# Side-chain replacements in a minibinder against a phage head decoration protein

The target is a head decoration protein from Caudoviricetes.

Target sequence: MATSYRQPVVLNTLSAAMGGNMSYESVRVTVTATMQDGSMLLASGAEAAVADAANVTGIIDFPQFEVGDYAAGDIILVPVVRRDAVVNSGALHFSDAAYGTETLTALAAAGVRLQAVTTSFTRN

Starting minibinder sequence: SSFDPLRFFQQYREILRKLQSSNLSKEEIKEILKEAKKLVEKDIDLIKKSDDLSKREKENAIKQRKKFFRYIRKNAERLLKELEEEEEENQ

A model of the two together, with the target as the first chain:
């Protein structure tokens, strides 16, 4: 086991029989210093800041993603949740802050719901 | 078939889920490791053949796939060691 576990980003997809494939897209992203598993994205693939909350259209769900594996500015393909899923609010990140209480209007319209993981044994 | 990063990530997540489940036998852990090796080797071949990726994108994707396999192997080997220790304690 690695020395620590991160909380999962995706808790559930609406259609387990469909394999969750309909919730995800493969997206080219430009690596930045702040990008991480659970980073929220605009439609362009750019990281969303807190001010962009209503326009978030995707969430990186990329196990073992480490920004240090890449040069800044590298373009990589990452799996992104776009629709019809329940995601862990505690795992979400803007470019400039962890998710707090912001309303994610575009994600909600796409059927993405937030849920806080209630287990408190691991601190952020 | 052709390079499909979404399919790879979905299969990789399934392998992670299996490895994290409770009550795995030694045989199941070994089968998960074989499955992971085949998945990674196949996807690396598809990456190399892709016309849609730049040279730099291929380099990063291959590095990613090798890291994914090392992570799975490390965890599989740890679980096997724990099961072998449990067997010795029960003898």
């Amino acid at each position: 086991m690695a020395t620590s576990y991160r909380q999962p980003v995706v808790l559930n997809t609406l259609s387990a029989a469909m394999g969750g494939n309909m919730s995800y897209e493969s997206v080219r992203v430009t690596v930045t210093a702040t990008m991480q598993d659970g980073s929220m994205l605009l439609a362009s693939g750019a990281e969303a800041a807190v001010a962009d909350a209503a326009n978030v259209t995707g969430i990186i769900d990329f196990p073992q993603f480490e920004v240090g594996d890449y040069a800044a500015g590298d373009i990589i393909l990452v799996p992104v949740v776009r629709r019809d899923a329940v995601v862990n609010s505690g795992a979400l990140h803007f470019s400039d802050a962890a998710y707090g209480t912001e309303t994610l209007t575009a994600l909600a319209a796409a059927g993405v719901r937030l849920q806080a993981v209630t287990t408190s044994f691991t601190r952020n | 078939s052709s390079f499909d990063p979404l399919r790879f990530f979905q299969q990789y997540r399934e392998i992670l889920r299996k490895l994290q489940s409770s009550n795995l036998s030694k045989e199941e852990i070994k089968e998960i490791l074989k499955e992971a090796k085949k998945l990674v080797e196949k996807d690396i071949d598809l990456i190399k053949k892709s016309d849609d990726l730049s040279k730099r994108e291929k380099e990063n994707a291959i590095k990613q796939r090798k890291k994914f396999f090392r992570y799975i192997r490390k965890n599989a080997e740890r679980l096997l060691k724990e099961l072998e220790e449990e067997e010795e304690e029960n003898q």

All structures and binding outcomes here are predictions from modeled complexes, not measurements.

## Helix 3 and charged target residues

The first candidate combines p.Leu16Ile in helix 1 with p.Arg56Tyr in helix 3, and is strongly disfavored by the calculation. In the working design, initially the starting sequence, binder Leu16 rests against target Pro63 and binder Arg56 forms a salt bridge with target Asp74. Tyrosine gives up that charge, and isoleucine suits helices less well than leucine. Either could matter, but no reliable complex emerges to inspect.

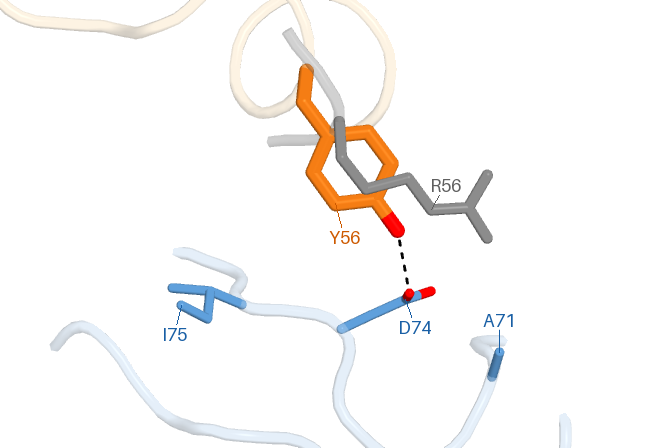
Position 56 in p.Arg56Tyr beside target Ala71, Asp74 and Ile75, with the old side chain gray, the new one orange and target residues blue. Here and below, any dashes link polar atoms that lie close in one sampled model; some don't hold up in repeat predictions, and the text doesn't count them.

With p.Lys67Arg and p.Arg78Glu, both in helix 3, the candidate is a poorer predicted binder. Binder Lys67 pairs with target Glu66 and Asp69, whereas arginine touches both but forms a salt bridge only with Asp69. Binder Tyr12 also loses its hydrogen bond to target Gln64. These losses may explain the decline, since binder position 78 has no lasting contact either way.

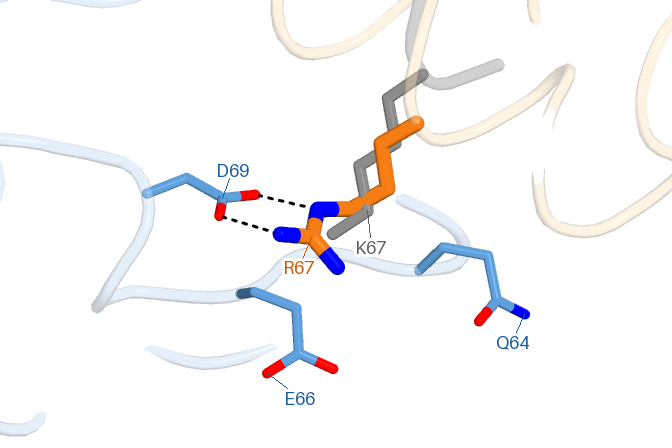
The p.Lys67Arg replacement with target Gln64, Glu66 and Asp69.

Pairing p.Glu57Asp with p.Arg78Ala is predicted to weaken binding sharply. Binder Glu57, in helix 3, forms a salt bridge with Arg28 on a target strand. Aspartate keeps the charge but may be too short to reach, though the model cannot place this candidate well enough to tell.

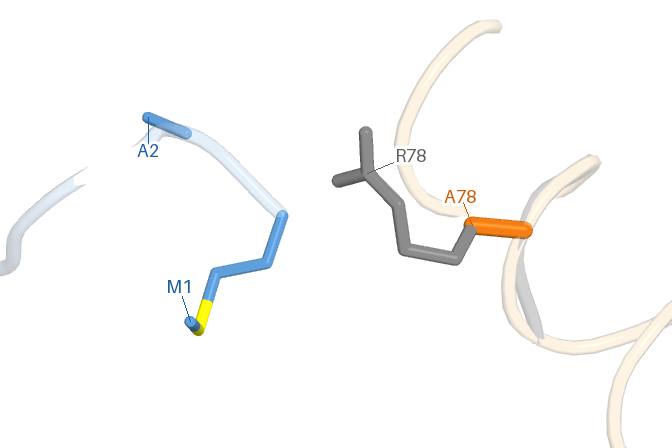
The p.Arg78Ala replacement, overlaid on the working design's pose, near target Met1 and Ala2.

## Around target Phe62 and the neighboring strands

The next candidate carries p.Pro5Ser and p.Gln64Arg, and is much less likely to bind, by the model. Binder Pro5, in helix 1, lies against target Leu77. Binder Gln64, in helix 3, sits on target Phe62 and hydrogen-bonds to target Tyr70. A longer, charged arginine may fit poorly among these rings, but the new arrangement is uncertain.

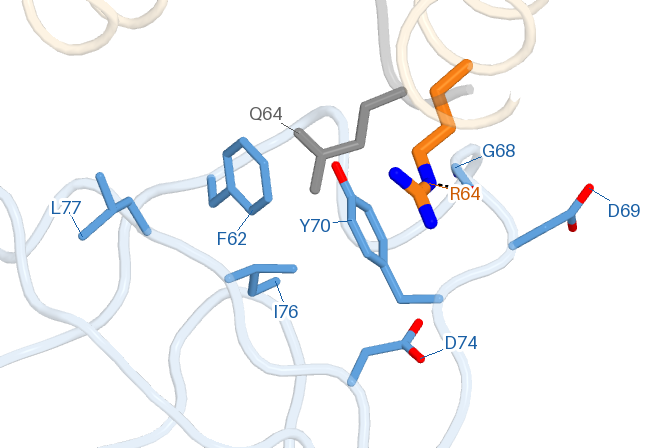
The p.Gln64Arg replacement among target residues including Phe62, Asp69 and Tyr70.

For p.Phe9Leu with p.Lys67Glu, the result is a far poorer predicted binder, with no dependable docking. Binder Phe9, in helix 1, covers target Phe62 and Pro79, and leucine offers less surface. Glutamate at binder position 67 would face the like charges of target Glu66 and Asp69. Both are plausible costs.

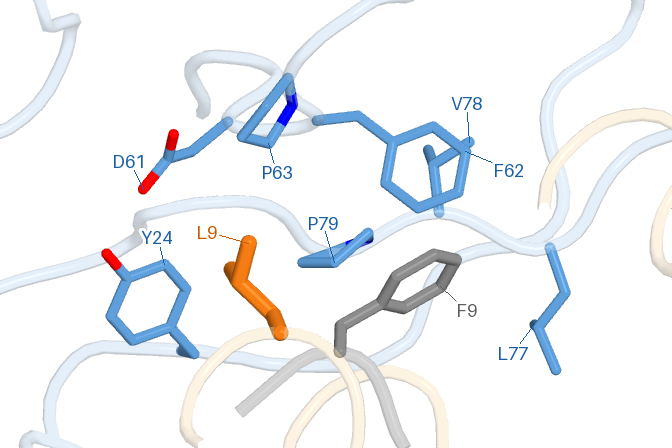
The p.Phe9Leu replacement with target residues including Phe62, Pro63 and Pro79.

Combining p.Glu57Gly and p.Asn75His in helix 3 is heavily disfavored by the calculation. Glycine removes the binder's partner for target Arg28 and tends to loosen helices, while binder Asn75 has no persistent contact to lose. Position 57 is thus the likelier cause, although the complex is too uncertain to confirm it.

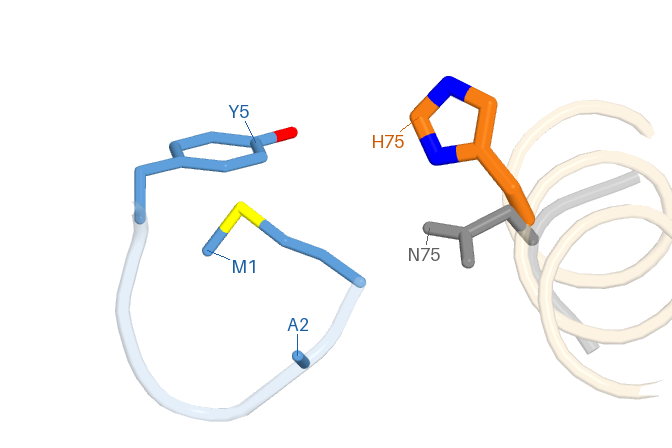
The p.Asn75His replacement, overlaid on the working design's pose, near target Met1, Ala2 and Tyr5.

Introducing p.Leu6Trp and p.Arg78Phe makes the candidate far less likely to bind, by the model, which finds no trustworthy placement. Binder Leu6, in helix 1, nestles against target Tyr24 and Glu25, where tryptophan may be too bulky. The phenylalanine's contribution cannot be separated.

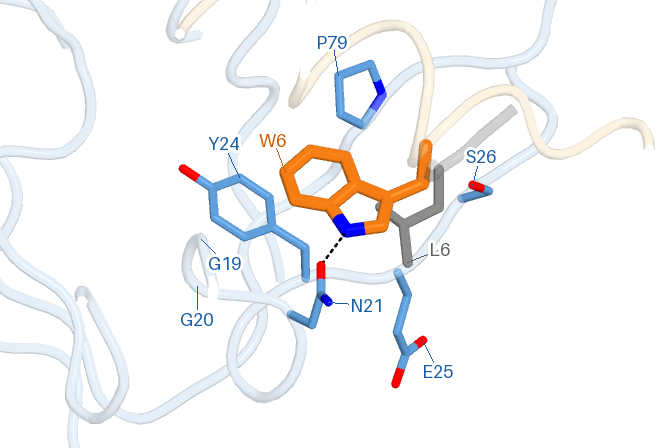
The p.Leu6Trp replacement with target residues including Tyr24, Glu25 and Ser26.

## The target loop at Pro63 and Gln64

Together, p.Tyr12Phe and p.Glu57Arg are predicted to weaken binding greatly. Binder Tyr12, in helix 1, leans on target Pro63 and hydrogen-bonds to target Gln64, using a hydroxyl that phenylalanine lacks. The new arginine could also be repelled by target Arg28. Without a credible complex, both explanations remain inferences.

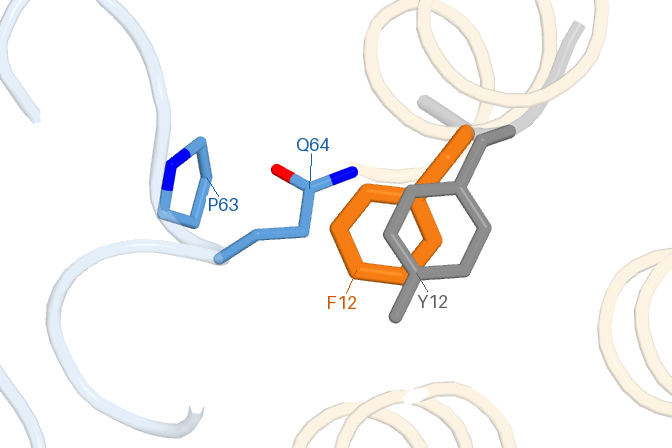
The p.Tyr12Phe replacement with target Pro63 and Gln64.

Another candidate joins p.Tyr12Phe to p.Arg56Tyr and is a much poorer predicted binder. Here the contacts can be read. Binder Phe12 still meets target Pro63 but loses the bond to target Gln64. Binder Tyr56 touches and hydrogen-bonds to target Asp74, in place of a salt bridge. Keeping contact seems insufficient when the polar chemistry changes.

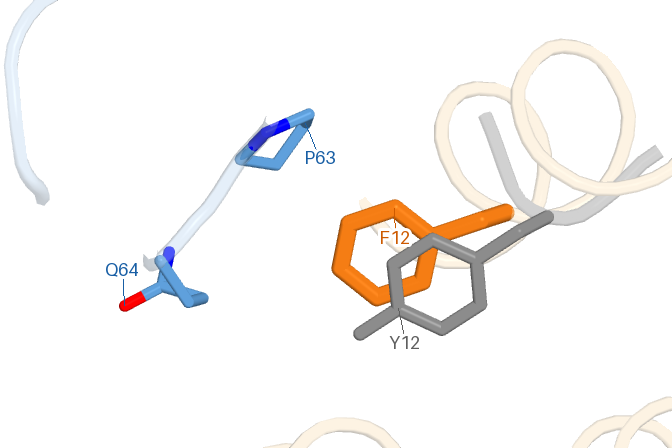
Binder position 12 in p.Tyr12Phe, beside target Pro63 and Gln64.

## Helix 1 and its helix 3 neighbors

The candidate with p.Pro5Gln and p.Arg13Lys is favored by the calculation and becomes the working design. Unlike proline, binder Gln5 can donate hydrogen bonds, and it makes them to target Ser26 and the backbone of target Leu77 while lying against Leu77 and Val78. In helix 1, binder Arg13 touches target Tyr24 and holds target Asp61 through a salt bridge and a bond to its backbone. Lysine keeps the bridge but trades the backbone bond for one to Tyr24. The added strand contacts are a plausible source of the gain, though neither replacement is tested alone.

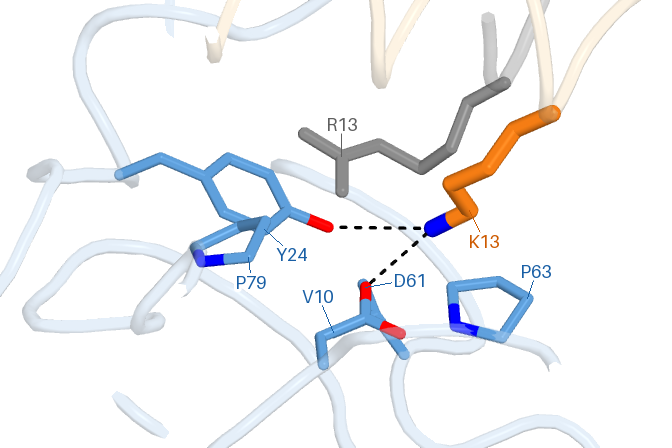
The p.Arg13Lys replacement with target residues including Tyr24, Asp61 and Pro63.

Adding p.Arg56Lys and p.Tyr71Met yields a poorer predicted binder. Though still positive, the shorter binder Lys56 only grazes target Asp74. Binder Met71, in helix 3, retains tyrosine's contact with target Gln64. Binder Glu57 gains a contact with target Ile75, but binder Gln5 loses target Ser26 and Val78, which may compound the missing salt bridge.

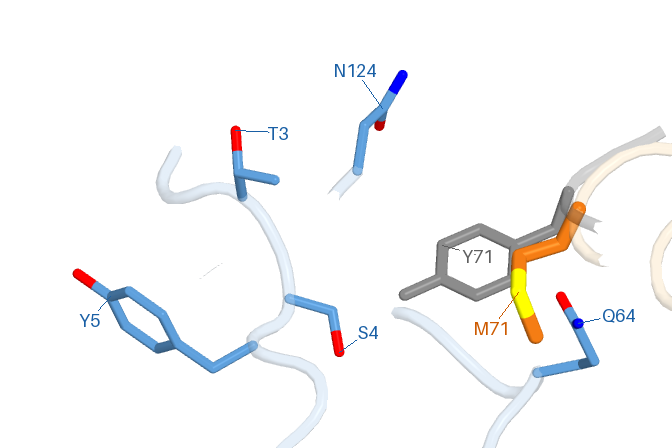
The p.Tyr71Met replacement with target residues including Tyr5, Gln64 and Asn124.

The helix 1 pair p.Gln10Thr and p.Lys13Leu is strongly disfavored by the calculation. Binder Thr10 sits against target Asn21 and Tyr24, which glutamine only brushes. Binder Leu13 contacts target Tyr24, Asp61 and Pro63, but forms neither lysine's hydrogen bond nor its salt bridge. Binder Phe9 gains target Leu77 and Val78, while binder Phe3 and Gln5 lose strand contacts. Extra nonpolar contact apparently cannot make up for an unpaired target Asp61 and these shifts.

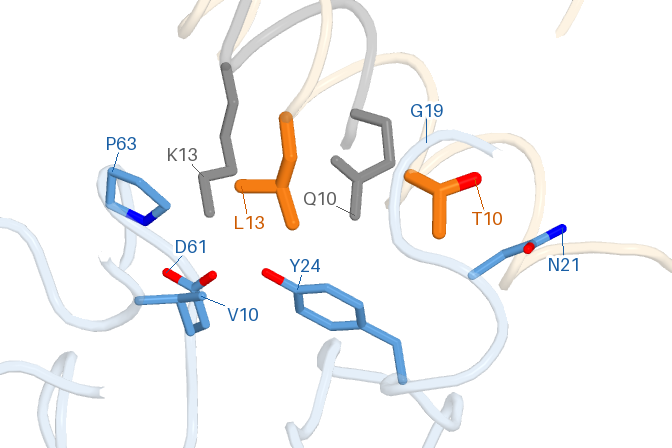
The p.Lys13Leu and p.Gln10Thr replacements with target residues including Asn21, Tyr24 and Asp61.

With p.Phe9Trp and p.Asn75Trp, the candidate is less likely to bind, by the model. Binder Trp9 keeps phenylalanine's current partners, target Tyr24, Asp61, Pro63 and Pro79, and adds Phe62. Binder Gln64 gains a bond to the backbone of target Gln64. However, binder position 75 loses the hydrogen bond that asparagine now makes to target Tyr5, and binder Gln5 loses its bond to target Ser26. These losses may outweigh the larger ring's coverage.

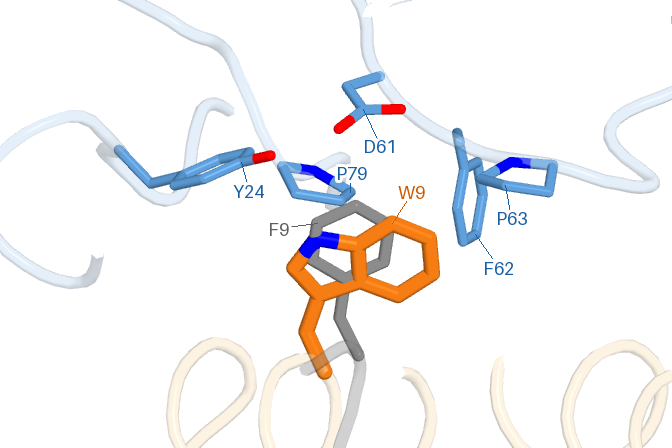
The p.Phe9Trp replacement with target Tyr24, Asp61, Phe62, Pro63 and Pro79.

Replacements p.Leu6Met and p.Gln10Arg are predicted to weaken binding. Binder Met6 keeps leucine's contacts with target Tyr24, Ser26 and Pro79 but loses Glu25. Binder Arg10 reaches target Gly19 and hydrogen-bonds to target Asn21, and binder Gln64 again bonds to the target backbone. The contacts do not clearly explain the decline.

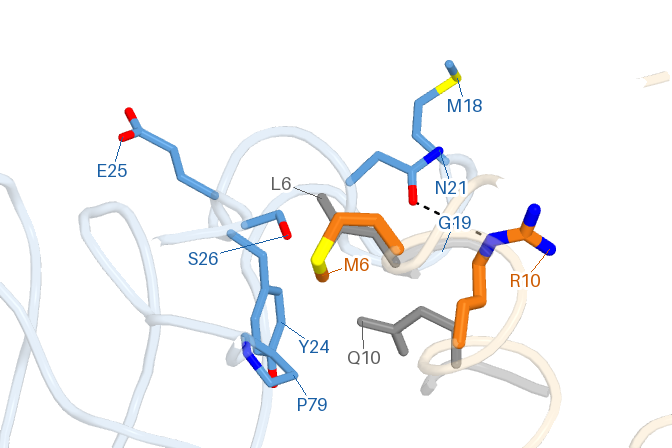
The p.Leu6Met and p.Gln10Arg replacements with target residues including Gly19, Asn21, Tyr24 and Glu25.

A candidate bearing p.Gln5Met and p.Gln64Val is a far poorer predicted binder. Binder Met5 spreads over target Ser26, Leu77, Val78 and Pro79, and binder Val64 touches target Phe62 and Tyr70, but neither keeps glutamine's hydrogen bonds. The backbone of binder Ser2 gains a bond to target Ser26, while binder Phe3 leaves target Leu77. At least one of the two glutamines probably matters for its amide.

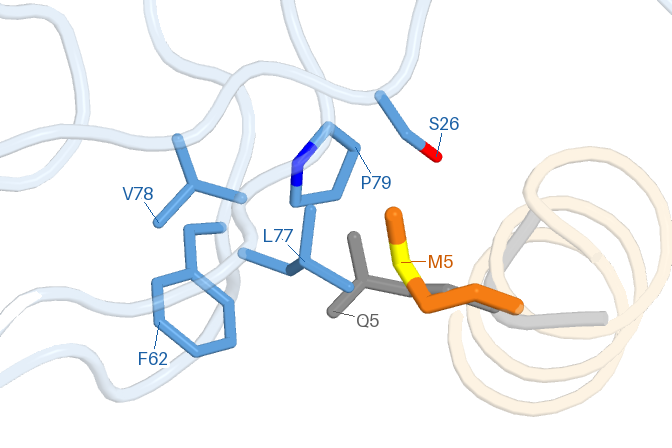
The p.Gln5Met replacement with target Ser26, Phe62, Leu77, Val78 and Pro79.

Making p.Lys13Arg and p.Gln20Glu in helix 1 is predicted to strengthen binding, and this candidate becomes the working design. The restored binder Arg13 keeps the salt bridge to target Asp61 and regains the bond to its backbone, resting on target Tyr24 instead of bonding to it. Binder Glu20 touches target Tyr5 as glutamine does. Binder Tyr12 gains target Pro63, while binder Phe9 loses target Tyr24 and Asp61, and binder Asn60 loses target Ile76. Both directions of the arginine–lysine exchange appear in favored candidates, so the accompanying replacements may matter more.

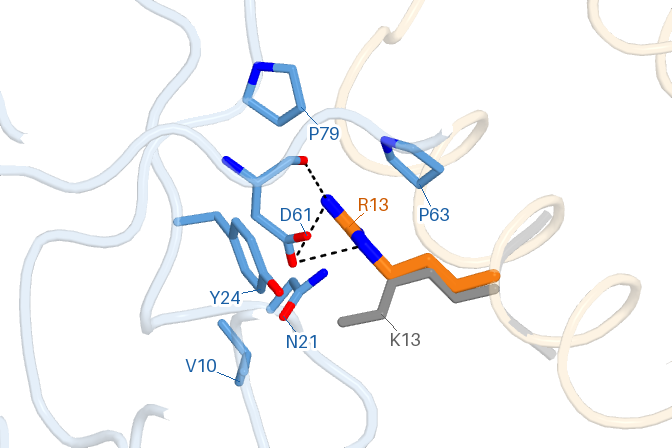
The p.Lys13Arg replacement with target residues including Tyr24, Asp61 and Pro63.

## Along helix 3

The combination of p.Glu57Met and p.Lys67Ser is much less likely to bind, by the model, and gives no well-defined complex. Both new side chains are neutral, so the binder presumably forfeits its salt bridges to target Arg28, Glu66 and Asp69.

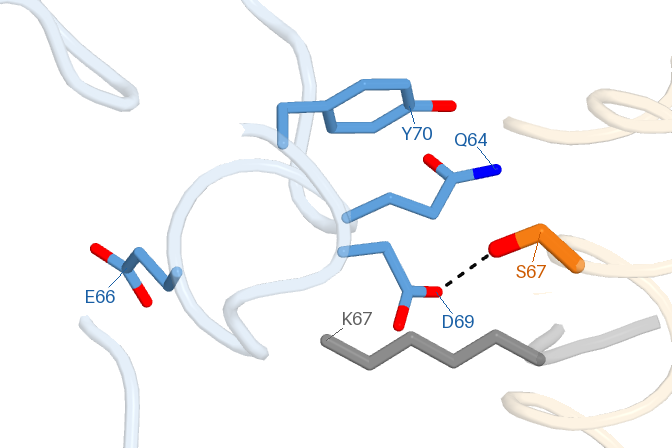
The p.Lys67Ser replacement with target Gln64, Glu66, Asp69 and Tyr70.

The pair p.Leu79Asn and p.Glu82Asp is disfavored by the calculation. Binder Leu79 and Glu82 only skim target Met1 and Asn124, respectively. Their replacements make no lasting contact, while binder Asn60 regains target Ile76. Such small changes explain little, but asparagine and aspartate favor helices less and may destabilize helix 3.

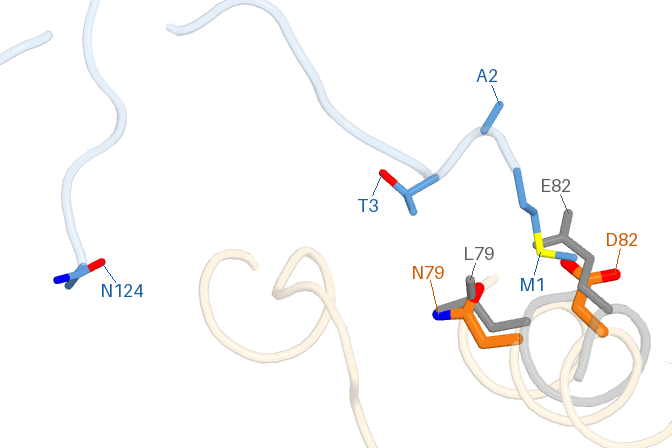
The p.Leu79Asn and p.Glu82Asp replacements with target Met1, Ala2, Thr3 and Asn124.

## The whole interface

The best design overall differs from the start by p.Pro5Gln and p.Gln20Glu, with position 13 back at arginine. It is a far better predicted binder than the starting sequence, and its interface is modeled with confidence.

Final minibinder sequence: SSFDQLRFFQQYREILRKLESSNLSKEEIKEILKEAKKLVEKDIDLIKKSDDLSKREKENAIKQRKKFFRYIRKNAERLLKELEEEEEENQ

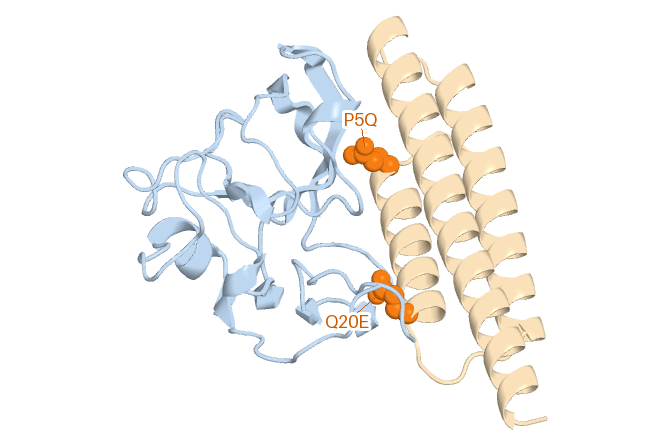
The final complex, with the target pale blue, the binder pale orange and side chains that differ from the start as orange spheres.

Because replacements come in pairs, preferences at single positions are inferences. On helix 1, the predictions favor glutamine at binder position 5 to bond with target Ser26, and leucine at 6 and phenylalanine at 9 to cover the surface around target Tyr24, Phe62 and Pro79. They favor binder Tyr12, with its hydroxyl for target Gln64, binder Leu16 against target Pro63, and a positive residue at 13 for target Asp61. Binder Glu20 is accommodated beside target Tyr5.

On helix 3, they favor matching both charge and reach: binder Arg56 for target Asp74, Glu57 for target Arg28, and Lys67 for target Glu66 and Asp69. Binder Gln64 supplies an amide for target Tyr70, and binder Phe68 and Tyr71 provide rings beside target Gln64.

The predictions argue against shortening, neutralizing or reversing the charged side chains in these salt bridges, trading hydrogen-bonding groups for purely nonpolar contact, or placing tryptophan at binder positions 6 and 9.